User: The target is a bacterial anti-sigma factor antagonist.

Target sequence: MEATYKINKNELTIKFIGQITGTEGAHFTEECEKILGLHYSKIFLDMSYVPSMNSSAIGDLIRLHKSLISEQRSLVISGIHENLNQAFFSIHLDKILNIHKLA

Starting nanobody, numbered sequentially: EVQLVESGGGLVQPGGSLRLSCAASGRTFSLYAMAWFRQAPGQEREFVAGISRSGGTTLYADSVRGRFTNSRDNSKNTLYLQMNSLRAEDTAVYYCAAFKASADVTVVSPELMEYWGQGTLVTVSS

Predicted structure:
């Protein structure tokens, strides 16, 4: 799993590349903690190149979303891989997370 | 804490080359994503090149892609910037910077960087 951090006008964007399973799940947990600690009010995650996530990583993503909301901050999934989107839809994450699907 | 010291700057003619080094001391260098930024007089610091903590991922600003090569040697705690085909617009103070990362992360925004070097001046003039 690779990640690129970028700031645009006080908005934090992180682009993830690769599956988030096995040991990459532990790295994702730490990235979520890093994102929360950076204190930007708007967080965009580009997951267009993330074909899969394990259940622990999905849980981390949900916790990040809820933690940001509690601090008056927001999380937007600005891009999502089709396979990941199907998995999220199947467990109703589309009703919880703000997901912007790219064509 | 990490201390960063840049070297290798100087005066060079257009089309010339320079190799910058950034020596790190203090905490473990291999825990940090590293980047080069530059600042011309009256300008804001701009991203030049980024490299992940392992060296497996590199990014370049469009203005330097194909001319500059960013690399690192974790056994020597050193970051390098090979600058080829230099142009007048490359004239600036060049800074190395560090961001602690748990994964292969690259950082392109100076606001995120945790440690900075003092800078090394590169002048490209005929």
């Amino acid at each position: 799993m690779e990640a690129t951090y970028k700031i645009n006008k006080n908005e934090l964007t992180i682009k993830f590349i690769g599956q988030i399973t096995g040991t990459e799940g532990a790295h994702f947990t730490e990235e979520c903690e890093k994102i929360l600690g950076l204190h930007y009010s708007k967080i965009f995650l580009d997951m267009s190149y993330v074909p899969s996530m394990n259940s622990s990583a999905i849980g981390d993503l949900i916790r990040l979303h809820k933690s940001l909301i509690s601090e008056q901050r927001s999380l937007v999934i600005s891009g999502i891989h089709e396979n990941l989107n199907q998995a999220f839809f199947s467990i109703h994450l589309d009703k919880i997370l703000n997901i912007h699907k790219l064509a | 804490e990490v201390q960063l010291v840049e070297s290798g700057g100087g005066l060079v003619q257009p089309g010339g080359s320079l190799r910058l080094s950034c020596a790190a001391s203090g905490r473990t260098f291999s825990l940090y994503a590293m980047a080069w930024f530059r600042q011309a007089p009256g300008q804001e610091r701009e991203f030049v090149a980024g490299i992940s903590r392992s060296g497996g991922t590199t990014l370049y600003a469009d203005s330097v892609r194909g001319r500059f090569t960013n690399s690192r040697d974790n056994s020597k705690n050193t970051l390098y910037l090979q600058m080829n085909s230099l142009r007048a617009e490359d004239t600036a103070v060049y800074y190395c910077a560090a961001f602690k990362a748990s994964a292969d992360v690259t950082v392109v925004s100076p606001e995120l960087m945790e440690y900075w070097g003092q800078g090394t001046l590169v002048t490209v003039s005929s």

Advisor: All structures and binding effects here are computed predictions rather than laboratory measurements.

User: In the nanobody's CDR3, Val105 rests against target Tyr5, while Thr106 pairs backbones with target Ala3 and Tyr5 and hydrogen-bonds to Thr4. Is V105I with T106P harmful or helpful to the complex?

Advisor: Very harmful, by prediction, with no reliable pose. Proline lacks the backbone NH used in strand pairing, making it the likelier culprit, though the substitutions are not tested separately.

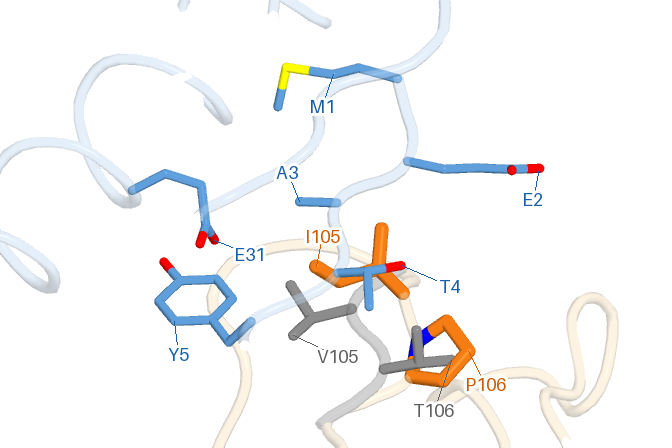
V105I and T106P are overlaid on the earlier pose near target Ala3, Thr4 and Tyr5, with old side chains gray, new ones orange and target residues blue. Only one of the repeated predictions is pictured each time, with dashes for its possible hydrogen bonds; only those that persist from model to model count as bonds in the text.

User: Binder Asp104 pairs backbones with target Ala3, and Ser109 touches target Lys6 and Ile7, hydrogen-bonding to the latter's backbone. Would a D104R, S109K candidate be preferred over the baseline?

Advisor: No, the baseline is predicted to bind far better. The candidate cannot be placed with confidence. Lysine may fit poorly where a small serine reaches the backbone, and target Lys6 may repel it.

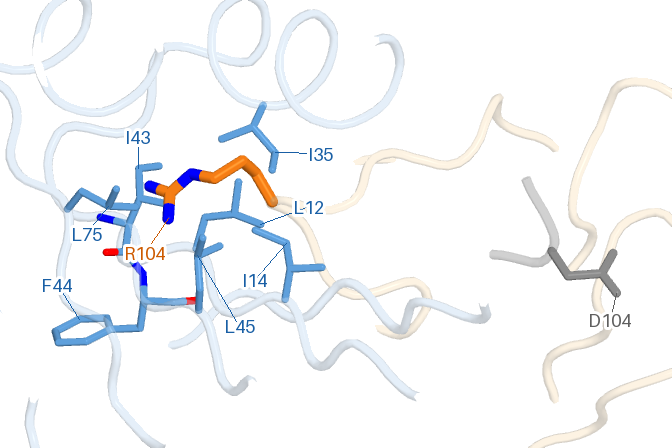
D104R is overlaid on the earlier pose, with target Leu12, Ile14 and Phe44 among the residues drawn.

User: Binder Ser102 hydrogen-bonds to Glu30 and Glu31 on a target helix, and Val107 grazes target Tyr5. What is the expected binding outcome of S102Y with V107I?

Advisor: Probably greatly diminished binding, and no convincing pose is computed. Tyrosine may be too bulky for serine's place against the helix, though isoleucine could contribute.

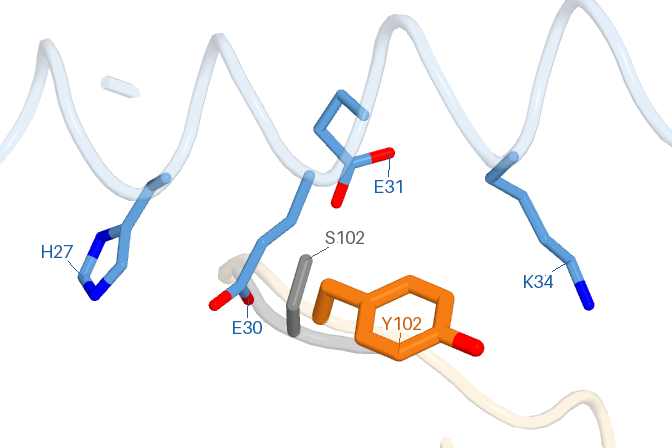
S102Y is shown with target His27, Glu30, Glu31 and Lys34.

User: Binder Lys100 bonds through its backbone to target Lys34, and Asp104 pairs with target Ala3. Is the interaction likely to be reinforced by K100R with D104N?

Advisor: Yes, it is predicted to be reinforced, and this becomes the baseline. Both backbone interactions persist, and Asn104 now touches target Glu2, although Ser102 loses its bond to target Glu30 and Ala103 eases off target His27. Removing a negative charge beside Glu2 plausibly helps, but arginine may share the credit.

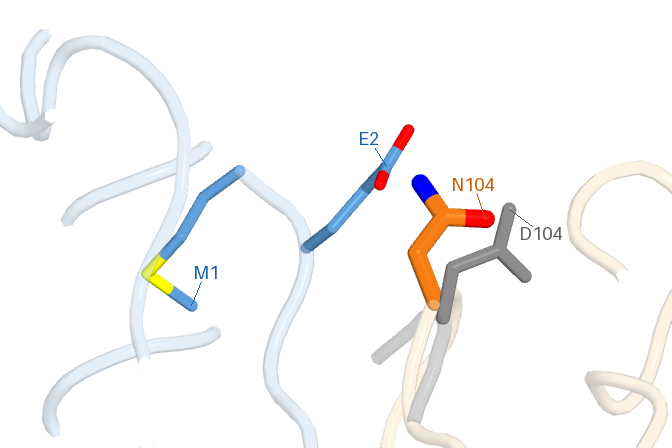
D104N is shown with target Met1 and Glu2.

User: Binder Val105 contacts target Tyr5, and Glu111 lies against target Ile7. Would a V105F, E111M candidate outcompete the baseline?

Advisor: No, it is predicted to lose heavily. With no dependable pose the cause is uncertain, but phenylalanine may crowd the space beside target Tyr5.

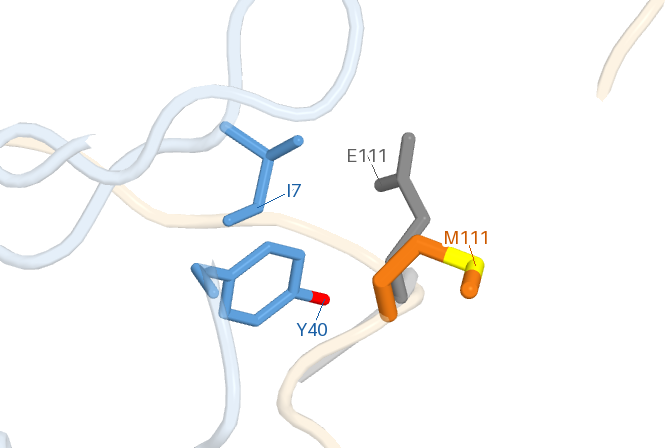
E111M is overlaid on the earlier pose beside target Ile7 and Tyr40.

User: Binder Thr58, in CDR2, has no stable target contact, and Ala103 only brushes target His27. Is T58I with A103P harmful or helpful?

Advisor: Helpful in the predictions, so both are carried forward. Pro103 settles against target His27, and Ser102 gains contact with that histidine and a backbone hydrogen bond to target Glu31. Proline may hold the loop in a shape that suits the helix. Ile58 makes no lasting contact, though an indirect effect is possible.

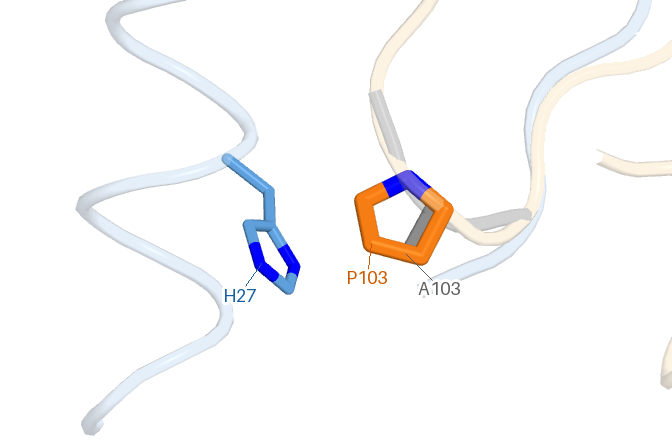
A103P is shown with target His27.

User: Binder Phe99 lies against target Tyr5 and Lys34, while Asn104 touches target Glu2 and pairs with Ala3. Would an F99W, N104Q candidate be preferred over the baseline?

Advisor: No, modelled binding strongly favors the baseline. Both new residues keep those contacts, but Ser102 loses its recent gains and Val107 loses contact with target Tyr5. The larger side chains may nudge the rest of the loop out of place.

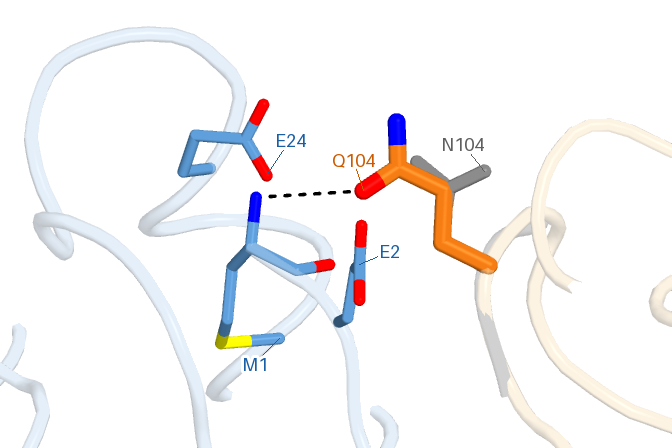
N104Q is shown with target Met1, Glu2 and Glu24.

User: Binder Arg53, in CDR2, has no persistent target contact, and Thr106 pairs with target Ala3 and Tyr5 while hydrogen-bonding to Thr4. What is the expected outcome of R53G with T106V?

Advisor: Improved binding is expected, and this candidate becomes the baseline. Val106 keeps the backbone pairing without the Thr4 bond, and Gly53 remains disengaged. The contacts do not explain the gain; valine's preference for strands or altered CDR2 flexibility might.

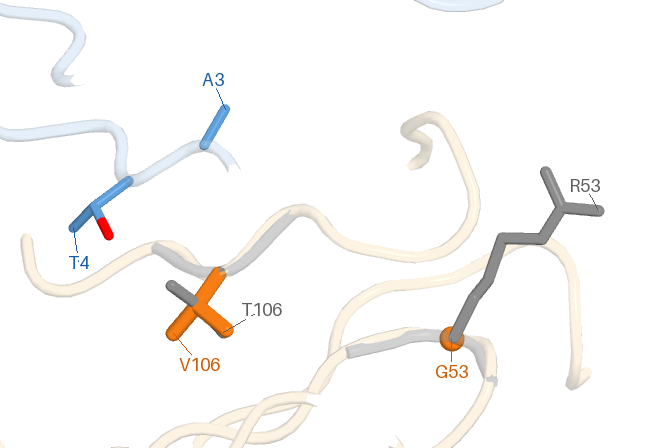
T106V and R53G are shown with target Ala3 and Thr4.

User: Binder Arg100 bonds through its backbone to target Lys34, and Val105 nestles against target Tyr5 and Glu31. Is the interaction likely to be reinforced by R100Y with V105Y?

Advisor: No, it is predicted to be badly undermined, leaving no trustworthy pose. As with phenylalanine, a ring at 105 may not fit between the target's strand and helix, though neither substitution appears alone.

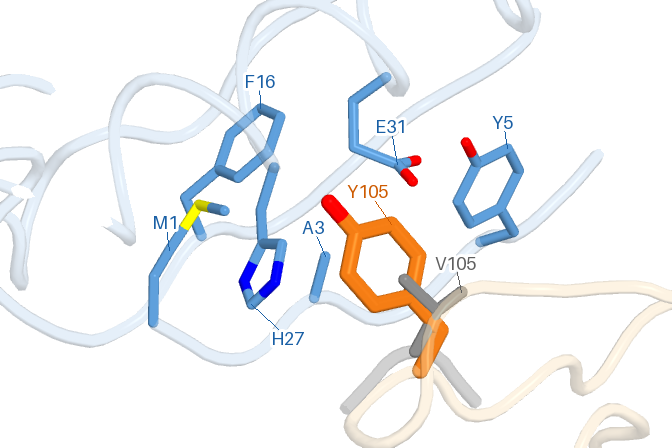
V105Y is shown with target Ala3, Tyr5, Phe16, His27 and Glu31.

User: Binder Phe99 contacts target Tyr5, Lys34 and Leu38, while Ser102 touches target His27 and hydrogen-bonds to Glu31. Would an F99Y, S102D candidate outcompete the baseline?

Advisor: No, it is expected to lose by a wide margin, and no clear pose emerges. Aspartate would bring negative charge toward target Glu30 and Glu31, while tyrosine would add a hydroxyl to a largely nonpolar contact. Either could hurt.

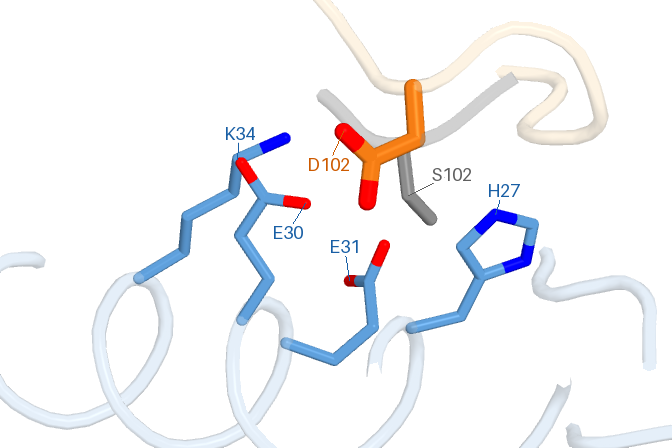
S102D is shown with target His27, Glu30, Glu31 and Lys34.

User: Binder Phe99 has those same partners, and Val106 pairs with target Ala3 and Tyr5. Is F99W with V106T harmful or helpful?

Advisor: Harmful, as modelled. Trp99 keeps those partners, and hydrogen bonds return from Thr106 to target Thr4 and from Ser102 to target Glu30. However, Ser102 and Pro103 leave target His27, and the backbone bond to target Glu31 disappears. Both tryptophan candidates disturb Ser102, suggesting that the larger ring unsettles the loop along the helix.

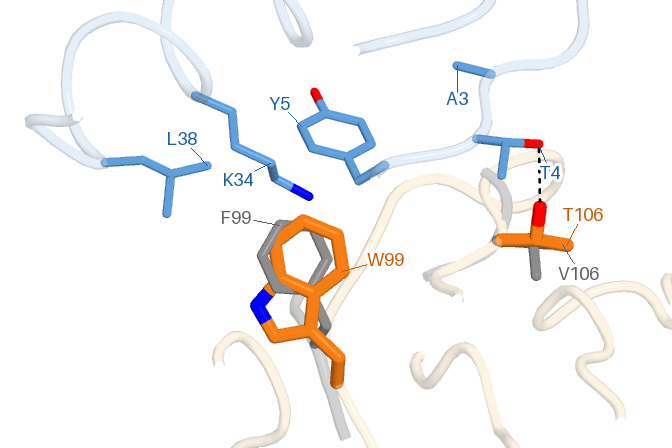
F99W and V106T are shown with target Ala3, Thr4, Tyr5, Lys34 and Leu38.

User: Binder Ser109 hydrogen-bonds to the backbone of target Ile7, and Leu112 sits among target Tyr5, Lys6, Ile7, Leu12, Leu38 and Tyr40. Would an S109R, L112D candidate be preferred over the baseline?

Advisor: No, the baseline's computed binding is far better, and the candidate has no reliable placement. Burying aspartate in that mostly hydrophobic patch is probably costly, and arginine beside target Lys6 may add repulsion.

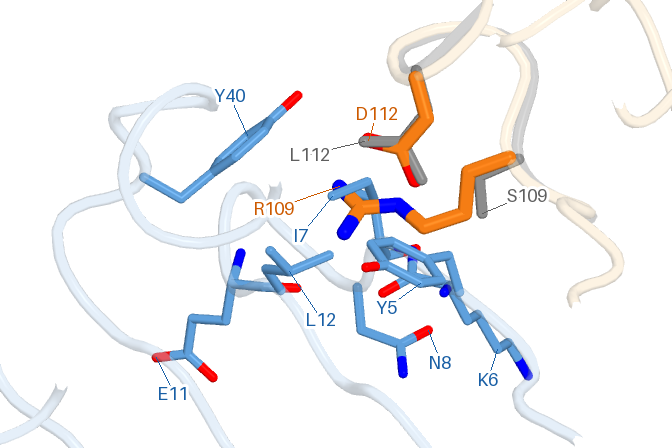
L112D and S109R are overlaid on the earlier pose near target Tyr5, Lys6, Ile7, Leu12 and Tyr40.

User: Binder Ser102 touches target His27 and bonds to Glu31, while Val105 contacts target Tyr5 and Glu31. What is the expected outcome of S102M with V105I?

Advisor: Much weaker binding is expected. Met102 lies across target His27, Glu30 and Glu31 without serine's hydrogen bonds. Ile105 adds target Ala3 and Val108 reaches target Thr4, but Phe99 loses target Leu38 and Pro103 loses target His27. The added packing apparently cannot replace the original fit.

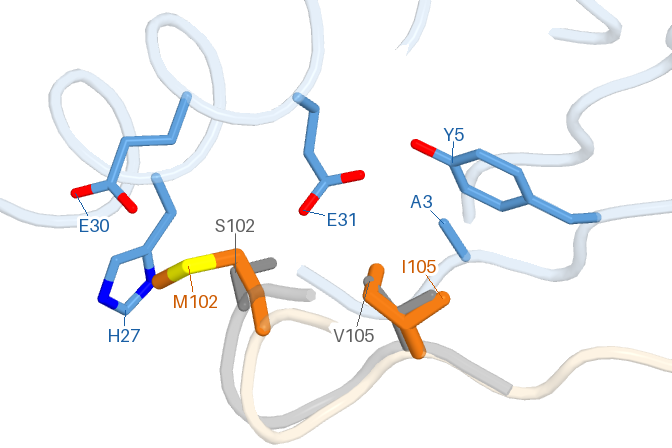
S102M and V105I are shown with target Ala3, Tyr5, His27, Glu30 and Glu31.

User: Binder Leu59, in CDR2, skims target Thr4, and Ser102 engages target His27 and Glu31. Is the interaction likely to be reinforced by L59I with S102H?

Advisor: No, the prediction is that it is severely undermined. Ile59 meets target Thr4 and Asn104 bonds to target Met1's backbone, but His102 trades serine's partners for target Glu30. Pro103, Val105 and Val107 lose target His27, Glu31 and Tyr5, respectively. A larger residue at 102 again seems to displace its neighbors.

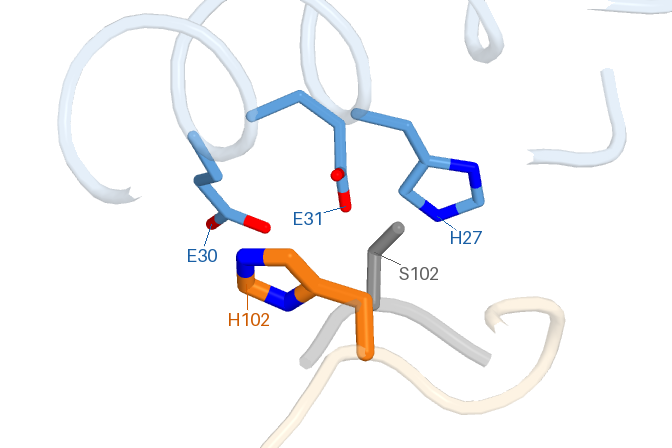
S102H is shown with target His27, Glu30 and Glu31.

User: Binder Phe99 and Val107 both lean on target Tyr5, with Phe99 also touching target Lys34 and Leu38. Would an F99Y, V107L candidate outcompete the baseline?

Advisor: No, it is predicted to fall far behind, without a credible pose. Both Tyr99 candidates fare this way, which casts suspicion on the hydroxyl, though leucine may also suit the paired strand less well than valine.

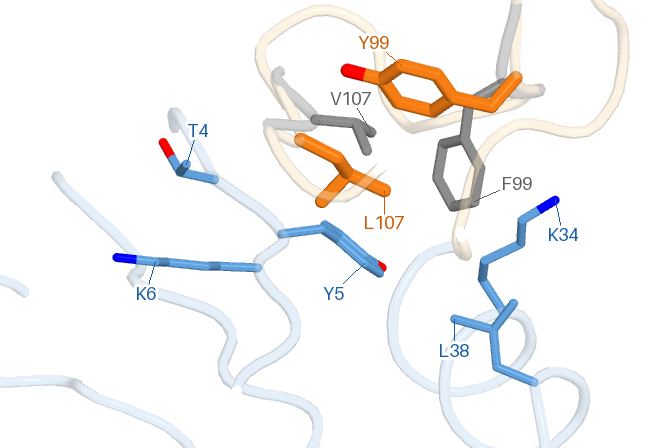
F99Y and V107L are overlaid on the earlier pose near target Tyr5, Lys34 and Leu38.

User: Binder Asn104 touches target Glu2 and pairs with Ala3, while Glu114 forms a salt bridge with target Lys34. Is N104R with E114D harmful or helpful?

Advisor: Harmful, according to the predictions. Arg104 keeps those contacts and adds target Met1, but Asp114 scarcely reaches target Lys34. Losing the salt bridge to a shorter side chain is the likelier cause, although a cost from arginine is not excluded.

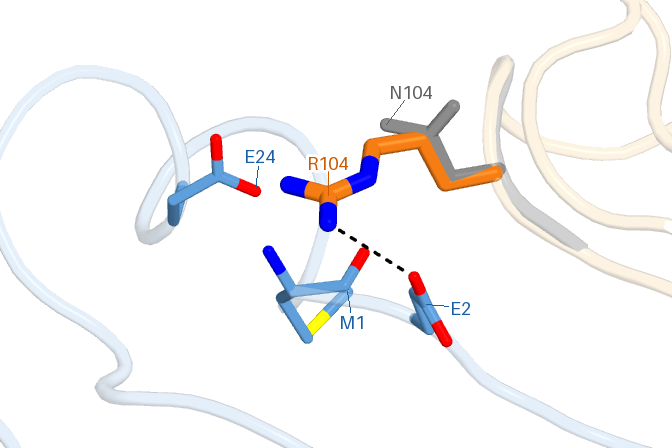
N104R is shown with target Met1, Glu2 and Glu24.

User: Binder Thr57 and Ala101 make only glancing contact with target Glu2 and Glu31, respectively. Would a T57I, A101R candidate be preferred over the baseline?

Advisor: No, the baseline is expected to bind much better. The pose shifts, and neither new residue holds a target contact. Phe99 and Arg100 lose target Lys34, and Ser102 loses target His27. Arginine may be too large for this part of the loop, despite the nearby acidic residues.

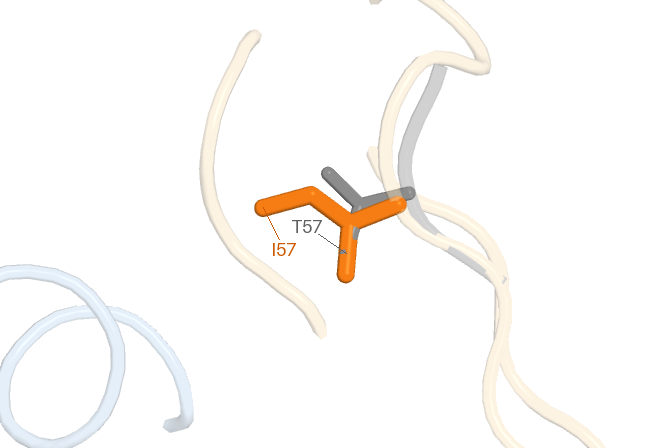
T57I is shown with the old binder overlaid on the new pose and no target residue close enough to draw.

User: Which design is best overall, and what does this target want from a binder?

Advisor: The best carries R53G, T58I, K100R, A103P, D104N and T106V. It is predicted to bind far better than the start, with a confidently modelled interface.

Final sequence: EVQLVESGGGLVQPGGSLRLSCAASGRTFSLYAMAWFRQAPGQEREFVAGISGSGGTILYADSVRGRFTNSRDNSKNTLYLQMNSLRAEDTAVYYCAAFRASPNVVVVSPELMEYWGQGTLVTVSS

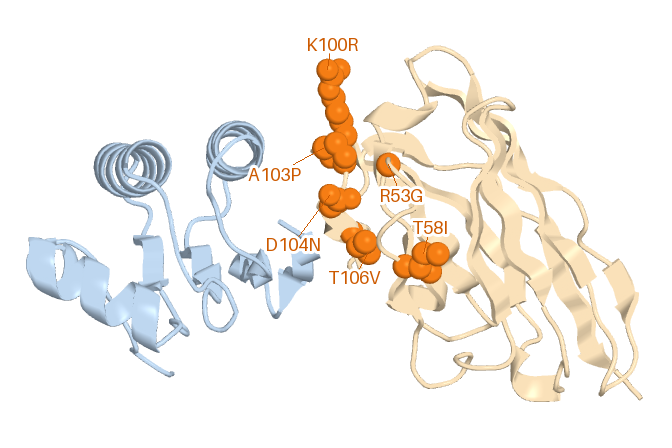
The final complex shows the target in pale blue and the binder in pale orange, with side chains that differ from the start as orange spheres.

The predictions favor a CDR3 that pairs with the target's strand while fitting closely against its helix. The backbones of binder Asn104, Val106 and Val108 pair with target Ala3 and Tyr5, with a neutral amide favored at 104 and compact valines from 105 to 108. Binder Phe99 and Leu112 supply nonpolar packing around target Tyr5 and Leu38. Small hydrogen-bonding serines suit 102 and 109, Pro103 rests on target His27, and Glu114 has the length to reach target Lys34.

Because substitutions come in pairs, individual effects remain inferences. Still, the predictions argue against proline at 106, bulk at 101, 102, 105 or 107, negative charge at 102 or 112, long basic residues at 109, tyrosine or tryptophan at 99, and a shorter acid at 114. They favor preserving the fit of the whole loop over adding contacts with larger side chains.